# Nanobody substitutions at an interface with valyl-tRNA synthetase

Target, valyl-tRNA synthetase from Alphaproteobacteria: MEINTVNPRDFQVIQGYGDGGFRISGQRHEGPVLVLPSRTLAWPVFDLAAATAESFSALADERPPIEVLLLGTGARMRTIAPSLRRALRDLYGVTVEVMDSGAACRTYNVLVAELRPVAAALLATGP

Starting nanobody, numbered sequentially along the chain: EVQLVESGGGVVQPGGSLRLSCAASGFGFIVLIMYWYRQAAGIERELIASISRSGRTAYVDSVKGRFTISRDNSENTMYLQMNSLRAEDTGLYYCASRAEDSDEHGLADIYWGQGTLVTVSS

The predicted pose of the binder on its target:
Amino acid sequence: MEINTVNPRDFQVIQGYGDGGFRISGQRHEGPVLVLPSRTLAWPVFDLAAATAESFSALADERPPIEVLLLGTGARMRTIAPSLRRALRDLYGVTVEVMDSGAACRTYNVLVAELRPVAAALLATGP
Amino acid sequence: EVQLVESGGGVVQPGGSLRLSCAASGFGFIVLIMYWYRQAAGIERELIASISRSGRTAYVDSVKGRFTISRDNSENTMYLQMNSLRAEDTGLYYCASRAEDSDEHGLADIYWGQGTLVTVSS
Repeated sequence: MEINTVNPRDFQVIQGYGDGGFRISGQRHEGPVLVLPSRTLAWPVFDLAAATAESFSALADERPPIEVLLLGTGARMRTIAPSLRRALRDLYGVTVEVMDSGAACRTYNVLVAELRPVAAALLATGP
Repeated sequence: EVQLVESGGGVVQPGGSLRLSCAASGFGFIVLIMYWYRQAAGIERELIASISRSGRTAYVDSVKGRFTISRDNSENTMYLQMNSLRAEDTGLYYCASRAEDSDEHGLADIYWGQGTLVTVSS
């Protein structure tokens, strides 16, 4: 049974970014975040090169299952290893879209407002 | 900024119909999703219907089959057709919207109208 909510904030929305963090659903978050429709988590990835499939393990718990993962790489777009992209698809069933963190924030909001099962893993853009 | 203006509220007998409108206006914004809320006396404001930019809709169980939300993106206007009205539908009806502002730090903010009163008197 799904529980209907009457709160306009029944999914997380990203309201701003900058100064090393994000404003998400009325709350300030410092440093990198993993944003799911149901909740926002501190994301312990400060260097994209250190990310592994385990870094995204919270995806496994989200319902309905996430289909698209937006990876915000900070102020500038960077790439990820093809092996990481494949591991994320194999373990969590996600298609990864890589972009700078500002673009990821805007894209997340468009998709979640369309009720799409999207998540965003975001490095901060810095000061 | 986005400004929301509701209209169409009034007094109606049980079983009757009303059509509410909400016009979004302003400069430098894109409306992502729009909502209807209602507030009965002494009760917290409740979400009753939503419509996305592509037209996906959602309704709470108490209004399904009686209320229809729609939108006209060319005029940034949302509508709520309310049929088979009941006394429990009496309340202040608010339009709300999440929009992207041209301000680069104002993403997906929520904007509220002032409300339009619906009274269903038996």

All structures and binding changes were computed rather than measured, reflecting a model's assessment of each variant's interface.

## CDR3 and the target surface around Q15

The first variant carried L107->V. In the binder's CDR3 loop, L107 lay against target Q15, Y17 and R106 and shared a backbone hydrogen bond with Q15. Taken alone, the substitution was predicted to bind less tightly than the starting design, which remained the incumbent. No reliable bound arrangement emerged. Valine is shorter than leucine and branches next to the backbone, so it may have fitted this surface less well.

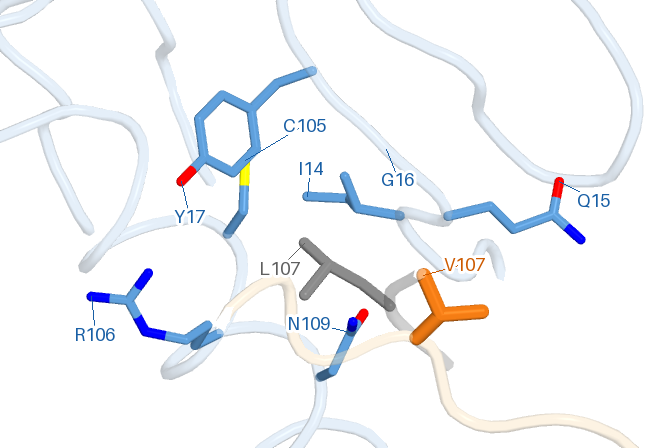
L107->V near target Q15, Y17 and R106, with the old side chain gray, the new one orange and target residues blue. The close-ups each come from a single predicted structure, whose polar contacts are dashed; only those that persist from model to model count as bonds in the text.

In V31->I/E100->Q/G106->S, the original CDR1 residue V31 had no steady target contact. In CDR3, E100 grazed target R106 and N109, and G106 grazed target Q15. The prediction was that this variant bound better, and it became the incumbent. Q100 rested on target R106 and hydrogen-bonded to its backbone and to target N109, while binder L32 gained contact with target V110. I31 and S106 engaged no more than their predecessors. Glutamine can donate hydrogen bonds where glutamate cannot, a plausible explanation, although no variant isolated it.

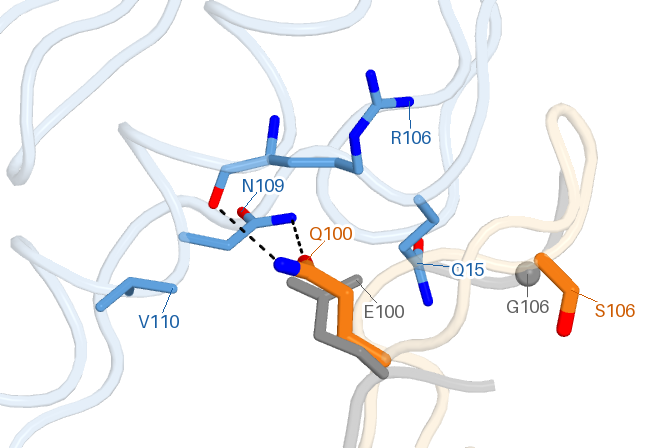
E100->Q and G106->S with target Q15, R106, N109 and V110.

R98->H replaced a CDR3 arginine that sat against target V13. Introducing it produced essentially no shift in predicted binding, and the incumbent stayed. Histidine kept the V13 contact as the binder repositioned. Binder L32 traded target V110 for A113, and binder E104 and H105 reached target R106 and Y17, respectively. Arginine therefore seemed dispensable here.

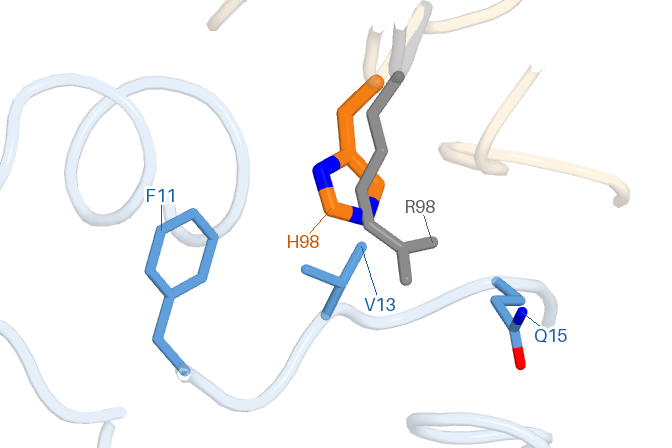
R98->H with target F11, V13 and Q15.

## CDR1, CDR2 and neighbouring CDR3 contacts

S54->Y/R56->H altered CDR2, where S54 hydrogen-bonded to target E114 through both backbone and side chain, and R56 only brushed it. Relative to the incumbent, the pair was predicted to be highly detrimental. The binder could not be placed with confidence. A bulky tyrosine probably could not reproduce serine's close approach to the carboxylate, though losing the nearby positive charge may also have mattered.

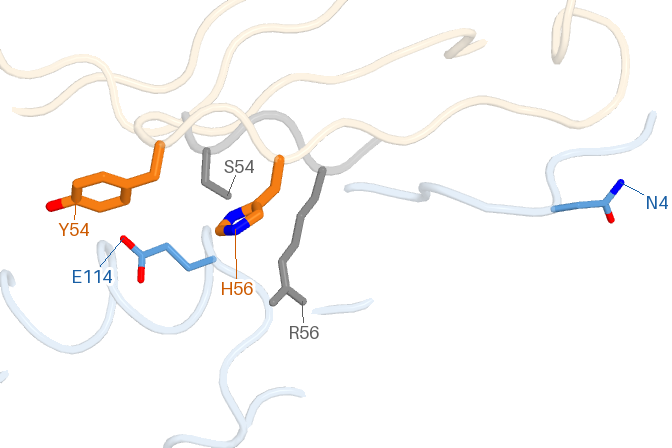
S54->Y/R56->H with target N4 and E114.

L32->Y enlarged a CDR1 residue that leaned on N109 and V110 in a target helix. The binder with this tyrosine was a far weaker predicted hit than the incumbent. Modelling gave no dependable complex, so contacts could not explain the loss. The ring may have been hard to accommodate in this particular sequence background.

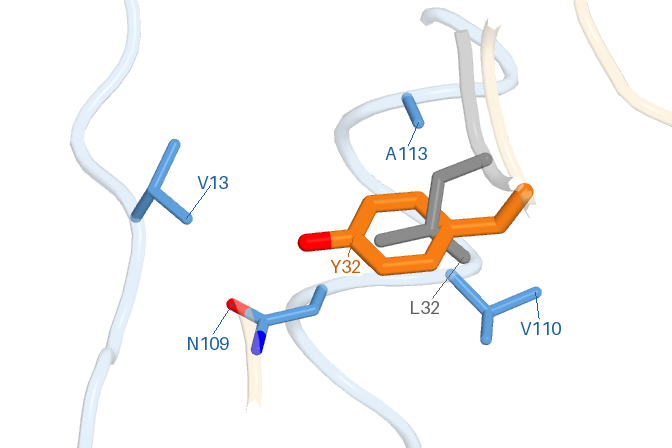
L32->Y with target V13, N109, V110 and A113.

S54->N/L107->T changed both the serine bonded to target E114 and the leucine lying on target Q15, Y17 and R106. Taken together, these substitutions were expected to leave the binder far less tightly bound than the incumbent. Its position on the target was uncertain. Asparagine alters hydrogen-bond geometry and threonine offers less nonpolar surface, so either or both could have been responsible.

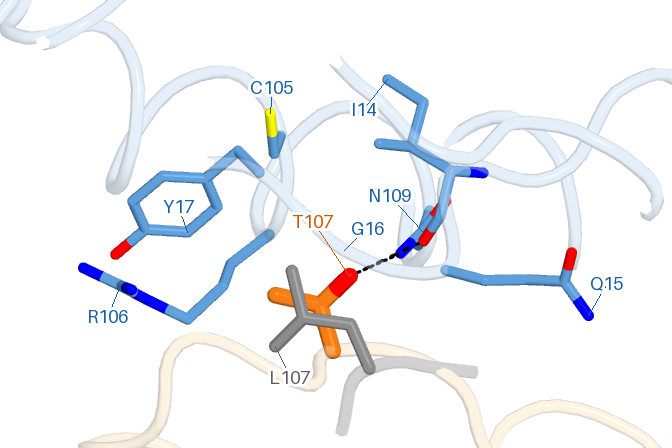
L107->T with target Q15, Y17, C105 and R106.

L32->Y/S50->V/A58->F combined the CDR1 tyrosine with two CDR2 substitutions. Beforehand, L32 contacted target N109 and V110, S50 skimmed target P8, and A58 met target V6 and P8. Here the computed verdict was about the same binding, and the incumbent was kept. In a shifted arrangement, Y32 covered target N109, V110 and A113, both V50 and F58 pressed on target P8, and binder L47 reached target R9. Binder Q100 lost its hydrogen bonds. Tyrosine at position 32 was thus tolerable in this company, perhaps because added nonpolar contact around the proline offset its cost.

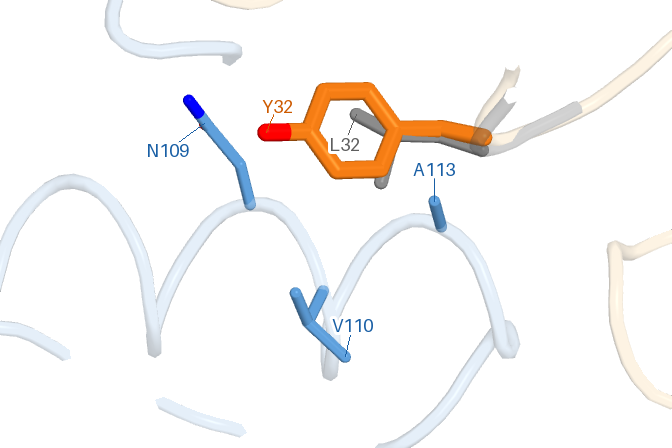
L32->Y with target N109, V110 and A113.

A108->S added a hydroxyl to a CDR3 alanine nestled against target N109. Introducing it brought a decline in predicted binding. Serine retained that contact, but binder L32 moved from target N109 and V110 to A113, and binder Q100 lost its bond to the target R106 backbone. Binder L47 gained target R9, while binder R56 approached the like-charged target R116. A small polar addition apparently unsettled the surrounding contacts.

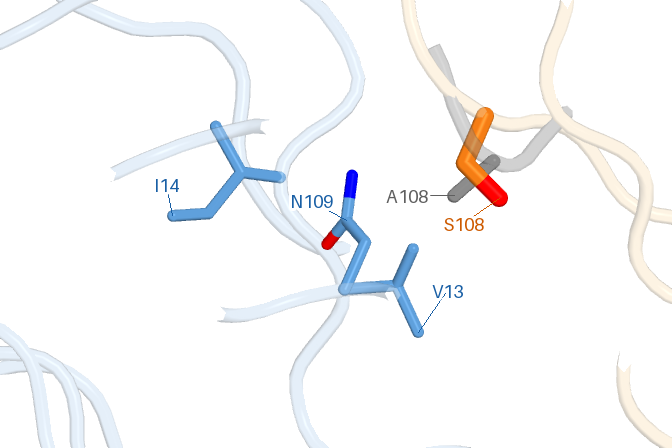
A108->S with target V13, I14 and N109.

I33->L/S54->G/A108->S spanned all three loops, where I33 contacted target F11, S54 bonded to target E114 and A108 met target N109. The combination was modelled as strongly detrimental relative to the incumbent. It yielded no trustworthy binding geometry. Glycine lacks the hydroxyl that held E114, and A108->S had been unfavorable alone, but the individual contributions could not be separated.

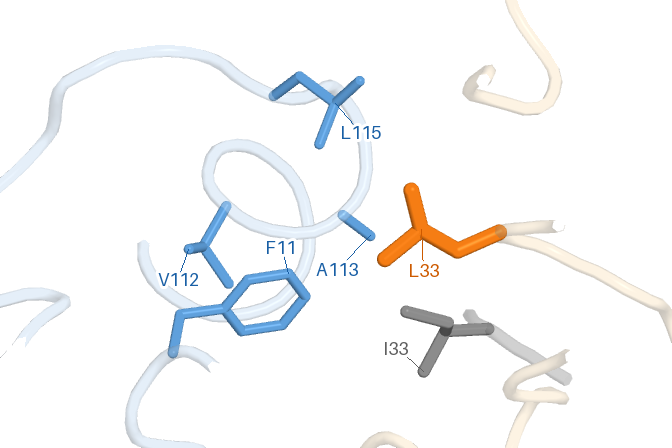
I33->L with target F11, V112, A113 and L115.

## CDR3 along the target strand and helix

R56->L/H105->I replaced a CDR2 arginine at the fringe of target E114 and a CDR3 histidine whose backbone bonded to target R23. The resulting binder was a much weaker candidate than the incumbent in the prediction. It shifted, leaving L56 only glancing off target E114 and L115, and I105 off target R106, although binder L107 gained target I14. Loss of the R23 bond, possibly through a change in loop shape, may have contributed, as may removal of the arginine's charge.

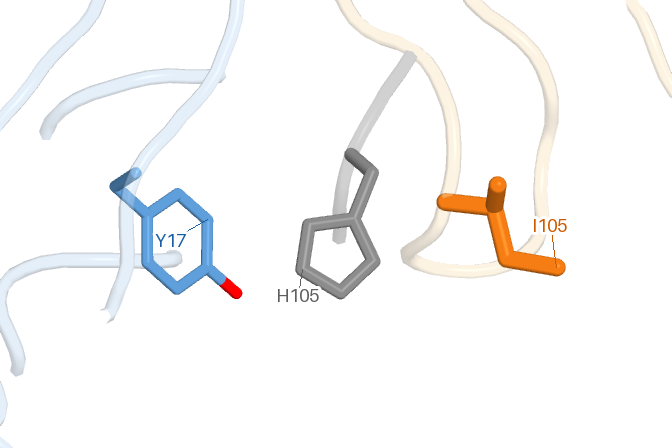
H105->I with target Y17.

L107->S put a small polar residue in place of the leucine spanning target Q15, Y17 and R106. On its own, it was predicted to make binding far less tight than the incumbent's. Serine touched only Q15 and lost the backbone hydrogen bond to it, while binder L32 gained target A113. Leucine's nonpolar bulk probably helped hold the loop backbone against the target strand.

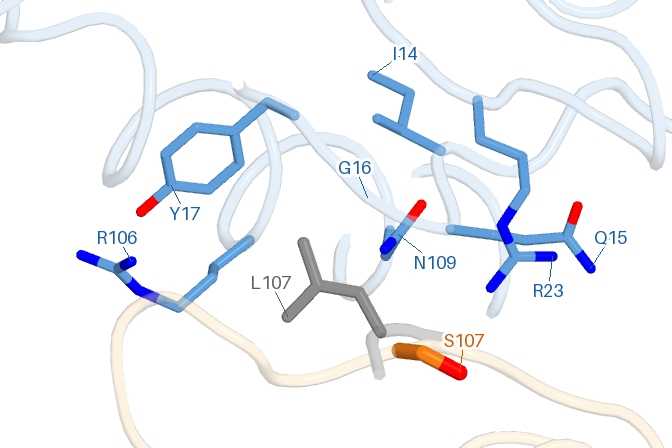
L107->S with target Q15, Y17, R23 and R106.

T57->N/Q100->H/L107->I changed a CDR2 threonine that grazed target V6, the glutamine bonded to target R106 and N109, and the leucine on target Q15, Y17 and R106. The upshot for this variant was much worse predicted binding. I107 nevertheless kept leucine's contacts and added target I14 and C105, and binder S106 gained a backbone bond to target Q15. N57 skimmed target I3 and N4. However, H100 lost glutamine's hydrogen bonds, and binder L32 left target N109. These losses at the helix offered a likelier explanation than isoleucine, though nothing was isolated.

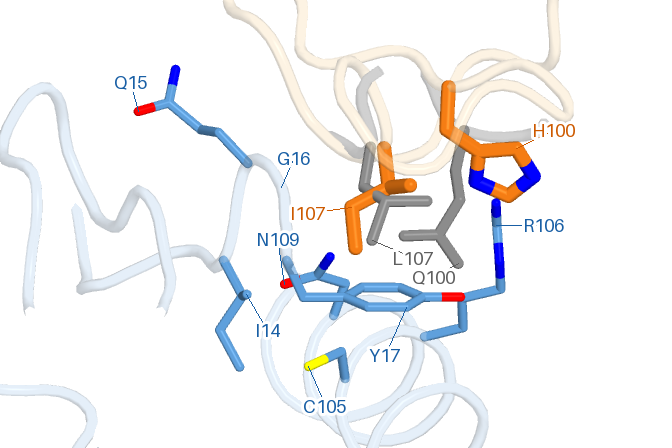
L107->I and Q100->H with target I14, Q15, Y17, C105, R106 and N109.

D101->S removed a negative charge from a CDR3 position in marginal contact with target R106. Introducing it gave an improvement in predicted binding, and the variant became the incumbent. Serine remained just as peripheral, while binder L107 gained target I14. The contacts did little to explain the gain, which may have arisen indirectly through loop conformation.

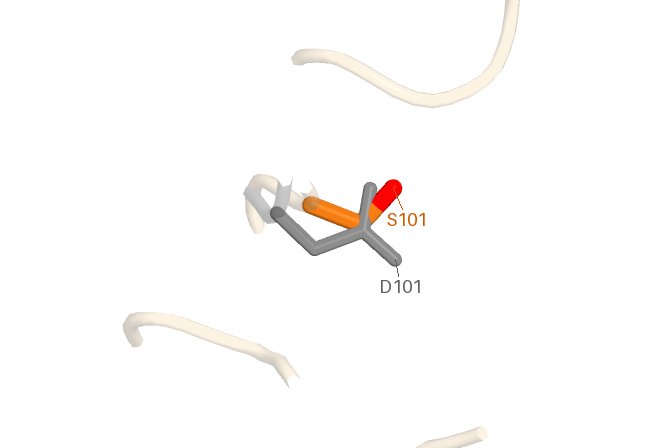
D101->S, with no target residue close enough to be drawn.

R98->L/S101->L placed leucines at the CDR3 positions that rested on target V13 and brushed target R106. Relative to the incumbent, the pair was predicted to be beneficial, and it was carried forward. Both contacts persisted as the binder shifted. Binder A108 gained a backbone bond to target Q15, and L32 reached target A113. Binder L107 exchanged packing against target I14 and Q15 for C105, and L47 left target P8. Leucine plausibly suited the nonpolar V13 better than arginine or histidine did, but neither substitution was tested alone.

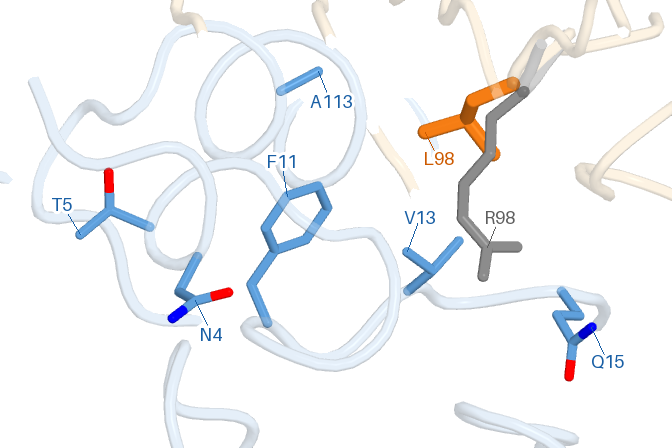
R98->L with target F11, V13, Q15 and A113.

In I33->Y/L107->E/A108->T, the original I33 lay on target F11 and A113, and L107 on target Y17, C105 and R106. Both L107 and A108 had backbone bonds to target Q15. This binder was a far weaker predicted hit than the incumbent and was not kept. The complex rearranged, with Y33 swapping target F11 for V6 and E107 scarcely reaching Q15. T108 kept its backbone bond, touched target V13 and bonded to target N109, but binder Q100 and E104 lost bonds to target N109 and Y17, respectively. Putting a charge in leucine's place was a likely contributor.

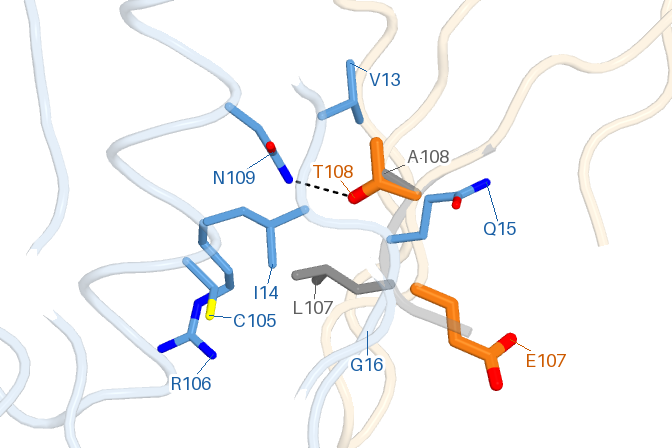
L107->E and A108->T with target V13, Q15, C105, R106 and N109.

## The interface as a whole

The best design carried V31->I/R98->L/E100->Q/D101->L/G106->S. It had a confidently modelled interface and was predicted to bind far better than the start.

Its sequence: EVQLVESGGGVVQPGGSLRLSCAASGFGFIILIMYWYRQAAGIERELIASISRSGRTAYVDSVKGRFTISRDNSENTMYLQMNSLRAEDTGLYYCASLAQLSDEHSLADIYWGQGTLVTVSS

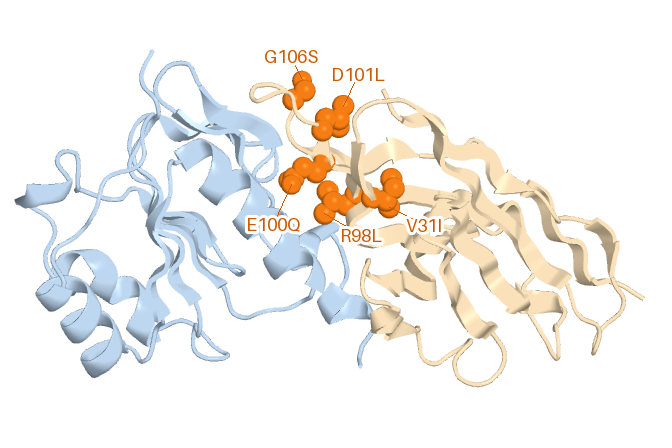
The final complex, with the target pale blue, the binder pale orange and side chains that differ from the start as orange spheres.

The predictions favored a CDR3 that paired its backbone with target Q15 and Y17 through binder residues 104, 107 and 108. Among side chains, they favored leucine at 107 to span strand and helix, and a small nonpolar alanine at 108. The best design also had a hydrogen-bonding glutamine at 100, an uncharged residue at 101 and leucine at 98 against target V13. Elsewhere, aliphatic binder L32 and I33 covered the target helix and F11, while binder residues 52 to 54 held target E114 with small hydroxyl side chains and backbone bonds.

The predictions disfavored shorter or polar residues at binder position 107, serine at 108, and tyrosine at 32 without accompanying changes. Every variant replacing binder I33, S54, R56 or H105 also fared much worse, though always with several substitutions at once, so keeping those residues was the cautious choice.